Researcher: A tryptophan on a helix marks this site on the YlxR domain-containing protein from Brevibacterium. The target sequence is MVSSNSAPERMCIGCRARAPQNDLLRLVLQTEPLRIAVDEDRALPGRGAWIHPQADCLEKAVKKSAFAAAFKQRIPRSAYEDHGKWLQKMDNK

The starting nanobody is QVQLVETGGGSVQAGDSLTLSCAASERISGVDIMGWYRQVPGKEREPVAALRLSSGSTNYADSVEGRFTISRDNAKNTMYLRMSSLKPEDTAVYYCAAIFVVGSRIFLYYWGQGTQVTVSS

Predicted complex (target, then binder):
Amino acid sequence: MVSSNSAPERMCIGCRARAPQNDLLRLVLQTEPLRIAVDEDRALPGRGAWIHPQADCLEKAVKKSAFAAAFKQRIPRSAYEDHGKWLQKMDNK
Amino acid sequence: QVQLVETGGGSVQAGDSLTLSCAASERISGVDIMGWYRQVPGKEREPVAALRLSSGSTNYADSVEGRFTISRDNAKNTMYLRMSSLKPEDTAVYYCAAIFVVGSRIFLYYWGQGTQVTVSS
Repeated sequence: MVSSNSAPERMCIGCRARAPQNDLLRLVLQTEPLRIAVDEDRALPGRGAWIHPQADCLEKAVKKSAFAAAFKQRIPRSAYEDHGKWLQKMDNK
Repeated sequence: QVQLVETGGGSVQAGDSLTLSCAASERISGVDIMGWYRQVPGKEREPVAALRLSSGSTNYADSVEGRFTISRDNAKNTMYLRMSSLKPEDTAVYYCAAIFVVGSRIFLYYWGQGTQVTVSS
């Protein structure tokens, strides 16, 4: 059963198109450290933002400072980048 | 939609071994990195181990290198953290993470619920 039409619509913060929420990721702002996290079960507290799980929409959100608008605060790059490049060290072995 | 479920936590004595498991209910499109993080109350969640699914490459926190091993069962969407020579300072809630990487610089985290590991001296 396709359930996309049974969910409310939300606006993607990247492309600003409306879509059924089942087509979007819900993002929340984690603290300690400050980081953007995916709220897959829609159970995490806090202000949520919705975005298509596509590179184009995520890159637009960064370019347009859409996270700051959605979360109503400044969002440092460390909230969505590889802080200290720890994960990238796997590529150097 | 994906759920990450950690199991294998518990209370052990220093020097013991423990293996954590993280099962994904389904494969997440676009996720290429999985990892283990841990958190002590009042402190920030910190990385422990990570594995790139496409290459098998790994990284470990300095404090656990040589003692912990991250691995994956390719057939079962399950990741493991084998922890040996456990120390009281390894006491924490351990979280499984799946990491969606976009454009080489955007990192979105899917978190599990956490499993407690307690190491007594």

How do they meet?

Modeller: The target's Trp86 and nearby Met90 lie against the nanobody's CDR2, while CDR3 reaches the helix bearing target Leu58 and Glu59 and the strand around Ile36. Numbering is sequential along each chain, without an antibody scheme. All structures and effects here come from comparing predicted complexes, and none is measured. Each candidate carries substitutions in the template, the best nanobody so far.

Researcher: What does Val102Arg do in CDR3?

Modeller: It is predicted to be very harmful. Val102 rests against target Ala55, Leu58 and Glu59, and with arginine no reliable complex emerges. A long, charged side chain probably fits poorly on this compact, largely nonpolar patch, despite the nearby glutamate.

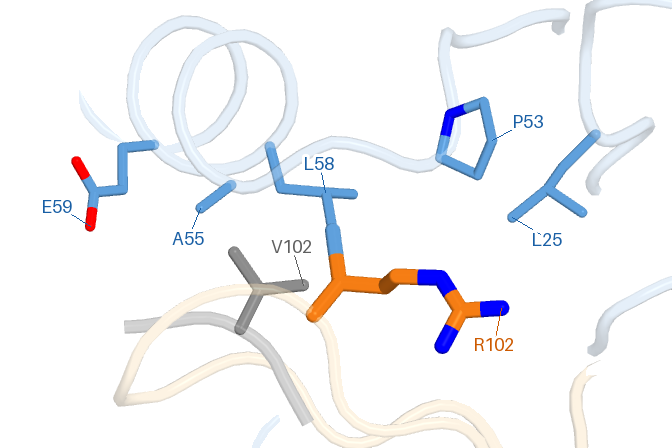
Val102Arg near target Ala55, Leu58 and Glu59, with the old side chain gray, the new one orange and target residues blue. The close-ups each come from a single predicted structure, whose polar contacts are dashed; a bond that most other predictions lack is treated as absent in the text.

Researcher: And Phe107Tyr, further along that loop?

Modeller: The modelled interface improves, making this the template. Tyrosine keeps phenylalanine's backbone pairing with target Tyr80 and its packing on Glu81, Asp82 and Leu87. A backbone hydrogen bond to target Arg35 appears, while the nanobody's Phe100 leaves target Leu58. A ring with a hydroxyl plausibly suits these partly polar surroundings.

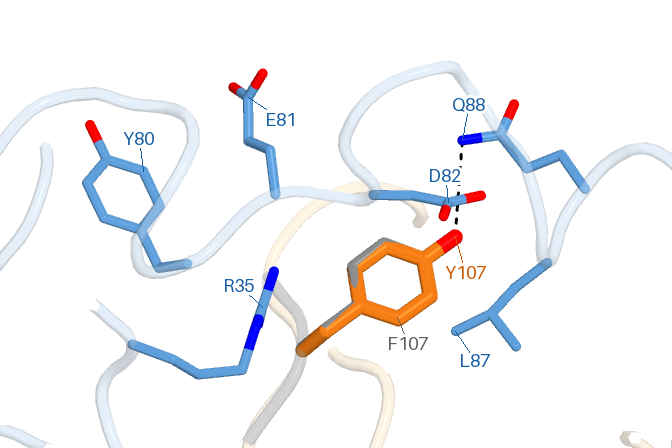
Phe107Tyr among target Arg35, Tyr80, Glu81, Asp82 and Leu87.

Researcher: What about Thr58Ser in CDR2?

Modeller: It is predicted to be harmless, with no real gain, so the template stays. Either side chain only grazes target Met90 and Lys93, so the missing methyl seems to matter little.

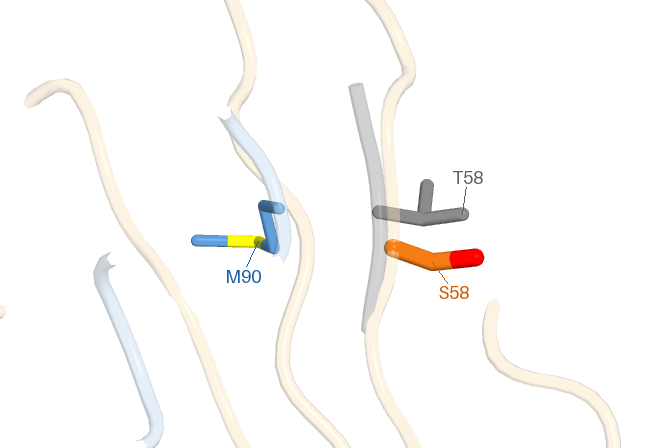
Thr58Ser beside target Met90.

Researcher: Suppose we take Thr58Ser + Gly103Arg.

Modeller: Predicted affinity is far lower. The template's Thr58 and Gly103, the latter in CDR3 near target Glu59, make only glancing contact, yet the candidate has no dependable placement. Replacing glycine could restrict the loop, but the contacts offer no explanation.

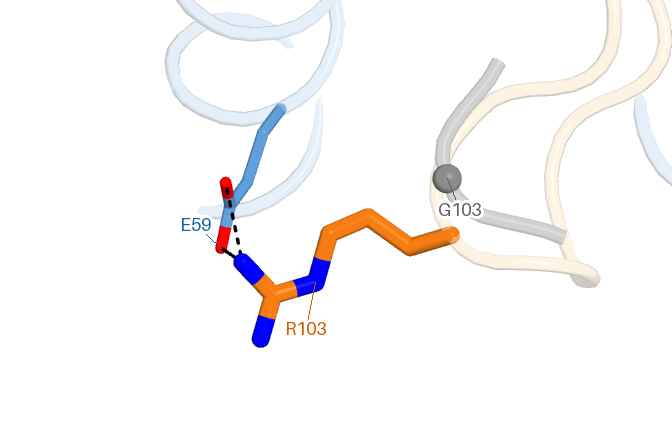
Gly103Arg beside target Glu59.

Researcher: How does Ser57Lys + Gly103Arg compare?

Modeller: This pair is predicted to boost binding and becomes the template. In CDR2, Lys57 lies against target Met90 as serine did. Arg103 forms salt bridges with target Asp56 and Glu59, a natural match for that acidic patch. The nanobody's Phe100 also gains packing on target Pro53, while Val102 loses Leu58. Neither substitution can take sole credit, and the preceding candidate shows that Arg103 does not guarantee a gain.

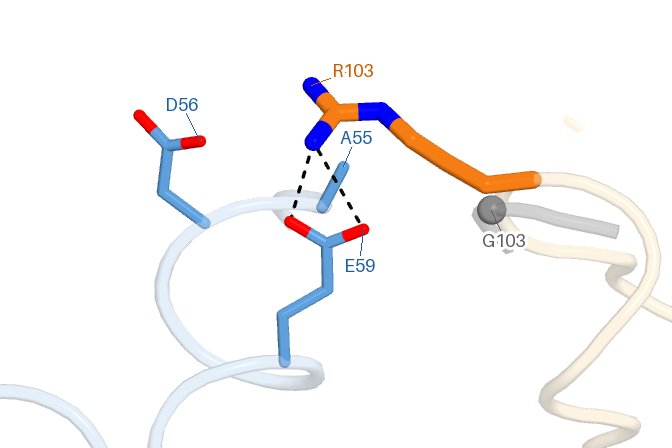
Gly103Arg near target Ala55, Asp56 and Glu59.

Researcher: What happens with Leu51Val + Thr58Ser?

Modeller: The modelled interface deteriorates sharply, leaving no trustworthy arrangement. Both CDR2 residues merely brush target Met90 in the template, so lost contacts hardly account for it. Valine might alter the support beneath CDR2, but its effect is not isolated.

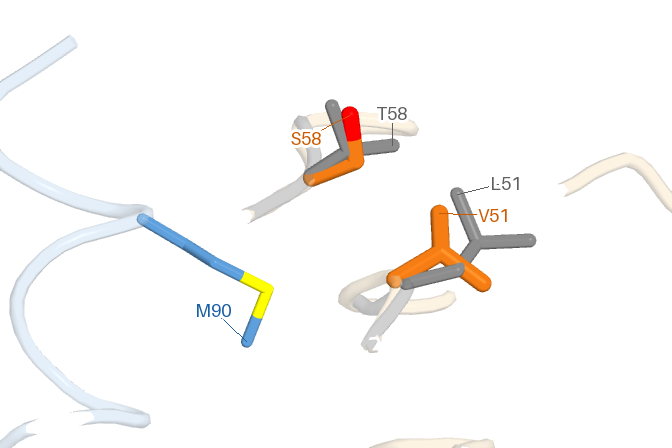
Leu51Val + Thr58Ser near target Met90, overlaid on the template's pose.

Researcher: And Asn59Arg, also in CDR2?

Modeller: It is predicted to diminish binding greatly. Asn59 lies against target Trp86 and hydrogen bonds to its backbone and to Lys93. With arginine, the docking becomes uncertain. It is probably too long to reproduce those bonds, and it brings positive charge toward a lysine.

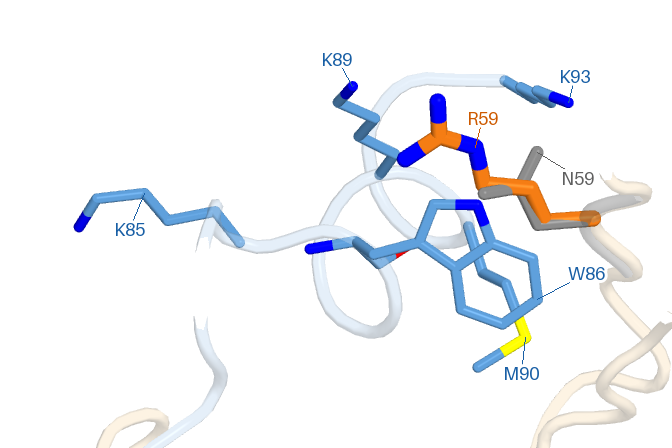
Asn59Arg near target Trp86, Lys89, Met90 and Lys93, overlaid on the template's pose.

Researcher: Back in CDR3, what of Arg105Gly + Tyr107Phe?

Modeller: Predicted affinity is much lower, and no convincing complex forms. In the template, Tyr107 hydrogen bonds to target Gln88, while Arg105 only skims Glu59, Val62, Tyr80 and Glu81. Losing the hydroxyl and loosening the loop may both contribute, although phenylalanine is compatible with the starting complex.

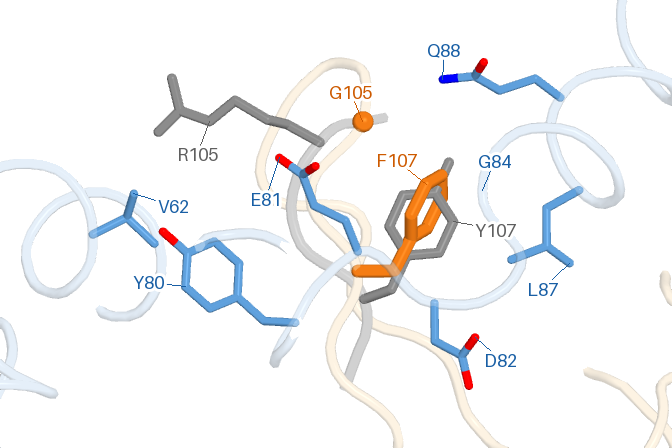
Arg105Gly + Tyr107Phe near target Val62, Tyr80, Glu81 and Gln88.

Researcher: How does Arg52Leu fare?

Modeller: It is predicted to be highly harmful. Arg52 in CDR2 packs against target Met90 and forms a salt bridge with Asp91, whereas the leucine candidate finds no reliable position. Leucine offers nonpolar surface but cannot pair with aspartate, which suggests the charge matters.

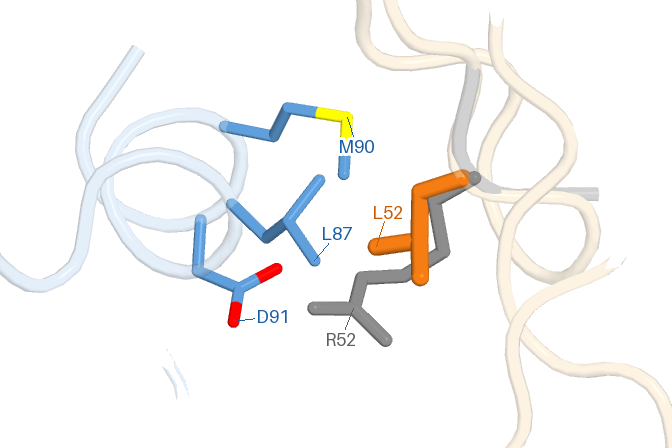
Arg52Leu near target Leu87, Met90 and Asp91, overlaid on the template's pose.

Researcher: What about Arg105Val + Tyr107Val?

Modeller: The modelled interface deteriorates severely, with no credible docking. Valine at 107 lacks the ring that spans target Glu81, Asp82 and Leu87, and valine at 105 removes a positive charge near target glutamates. Either could be responsible.

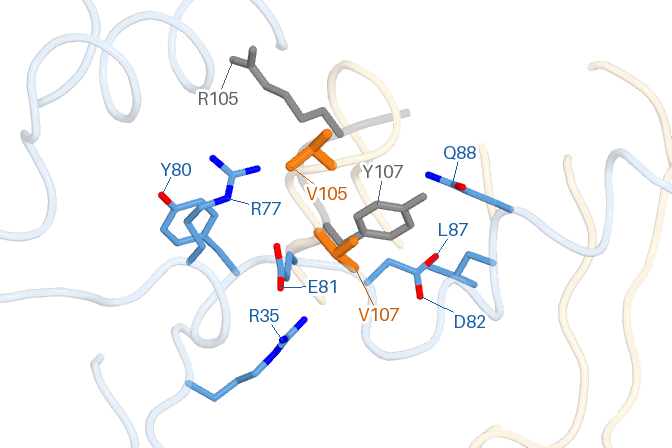
Arg105Val + Tyr107Val near target Tyr80, Glu81, Asp82 and Leu87.

Researcher: And Ala50Phe, at the start of CDR2?

Modeller: Binding is predicted to diminish steeply. Ala50 sits directly against target Trp86 and Met90, and with phenylalanine the complex is no longer well defined. Those large target side chains likely fill the space already, leaving no room for another ring.

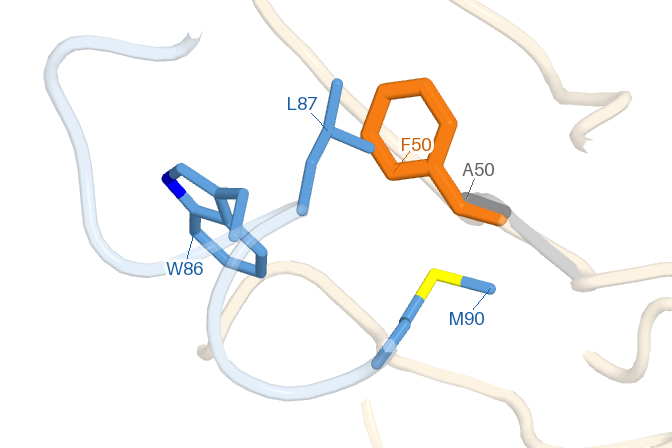
Ala50Phe against target Trp86, Leu87 and Met90.

Researcher: What follows from Tyr107Thr + Leu108Gln?

Modeller: Predicted affinity is far lower, and the placement is unreliable. Threonine gives up the ring lying on target Leu87, while glutamine puts a polar amide where Leu108 meets target Ile36 and Leu58. Both plausibly erode nonpolar packing, though their shares are unknown.

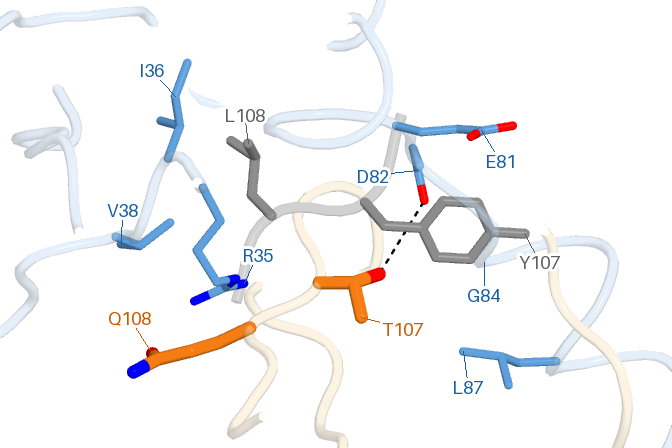
Tyr107Thr + Leu108Gln near target Ile36, Val38, Asp82 and Leu87.

Researcher: Consider Phe100Leu + Tyr109Leu.

Modeller: The pair is predicted to be very harmful, yielding no dependable complex. In the template's CDR3, Phe100 contacts target Pro53 and Leu58, while Tyr109 lies along Arg35 and pairs with the Val38 backbone. Leucine can still make backbone bonds, so the loss may reflect side-chain shape at either position.

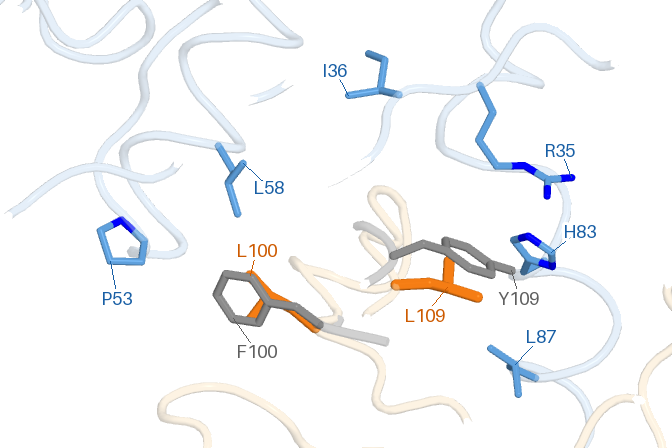
Phe100Leu + Tyr109Leu near target Arg35, Ile36, Pro53 and Leu58.

Researcher: What about Phe100Met + Arg103Asn?

Modeller: Predicted affinity is higher, and this becomes the template. Met100 only brushes target Leu25 and Leu58, and Asn103 trades arginine's salt bridges for a hydrogen bond to target Glu59. Meanwhile, the nanobody's Val102 regains target Leu58, and Arg105 forms a salt bridge with Glu59 and packs on Glu81. The pair may let the loop settle better as a whole. Evidently neither a ring at 100 nor a charge at 103 is required.

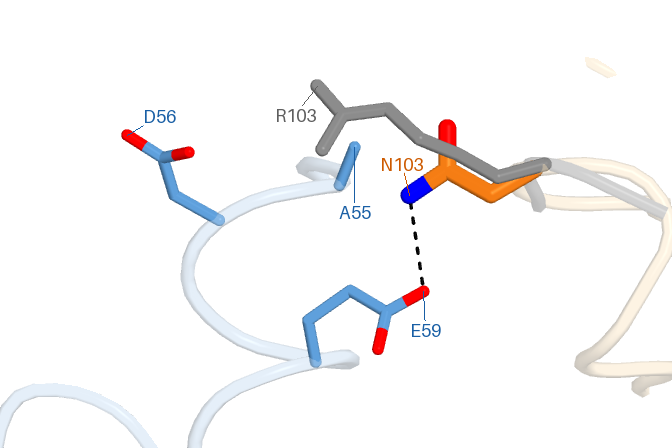
Arg103Asn near target Ala55, Asp56 and Glu59.

Researcher: And Ile33Val + Arg105Gly?

Modeller: The modelled interface deteriorates greatly. In CDR1, Val33 keeps target Met90 but loses isoleucine's contact with Leu87. Gly105 forfeits salt bridges to target Glu59 and Glu81. The nanobody's Ile106 also leaves target Leu58, and its framework loses Glu32 while gaining contact with His83 and Glu40. The complex appears to shift, and either substitution could drive that.

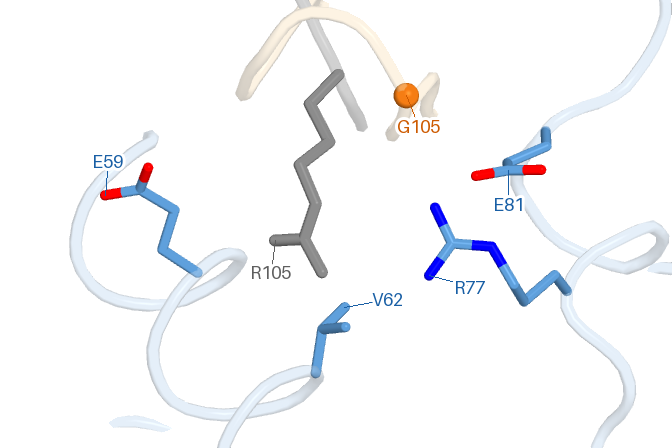
Arg105Gly near target Glu59, Val62, Arg77 and Glu81.

Researcher: What does Ile106Glu + Tyr109Arg do?

Modeller: It is predicted to diminish binding drastically, with no reliable arrangement. Ile106 nestles against target Leu58, Glu59 and Val62, where glutamate would bring charge to nonpolar groups and face another acid. Arg109 would approach target Arg35. Repulsion is plausible at both sites, but the effects cannot be separated.

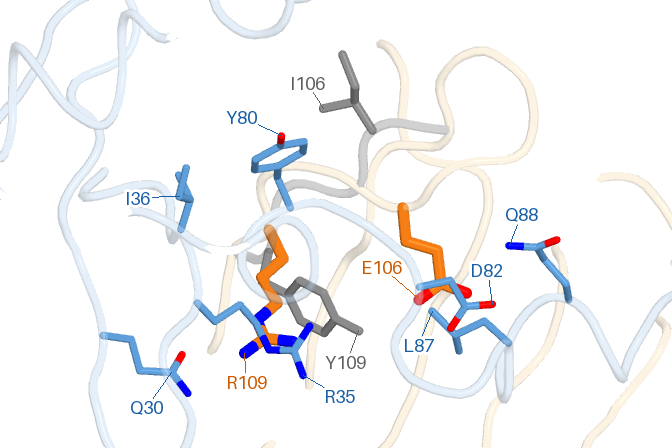
Ile106Glu + Tyr109Arg near target Arg35, Ile36 and Tyr80, overlaid on the template's pose.

Researcher: Which design comes out best overall?

Modeller: The one carrying Ser57Lys + Phe100Met + Gly103Asn + Phe107Tyr. Its interface is confidently modelled, and its predicted affinity is far higher than the starting nanobody's. Its sequence is QVQLVETGGGSVQAGDSLTLSCAASERISGVDIMGWYRQVPGKEREPVAALRLSSGKTNYADSVEGRFTISRDNAKNTMYLRMSSLKPEDTAVYYCAAIMVVNSRIYLYYWGQGTQVTVSS

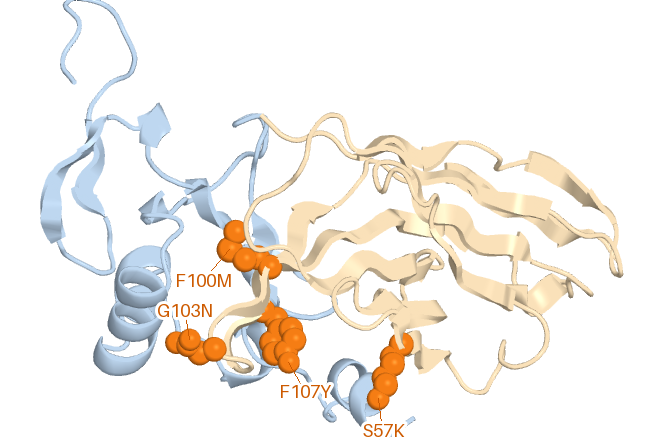
The final complex, with the target pale blue, the nanobody pale orange and side chains that differ from the start as orange spheres.

Researcher: So what does this target want from a binder?

Modeller: Against target Trp86, Met90 and Asp91, the predictions favor a small residue at nanobody position 50, a short hydrogen-bonding one at 59 and a positive one at 52. In CDR3, they favor compact nonpolar Val102 against target Leu58 and tyrosine at 107 across Glu81, Asp82 and Leu87.

With evidence only from paired substitutions, they also favor keeping nonpolar Ile33, Ile106 and Leu108, aromatic Tyr109, and Asn103 with Arg105 facing the target's glutamates. The best model retains backbone pairing with target Glu32, Val38 and Tyr80.

They disfavor bulk against the target's tryptophan, charge on the nonpolar patch around its Leu58, and like charges facing each other. Even lightly contacting positions call for care, since a substitution tolerated in one combination can be part of a large predicted loss in another.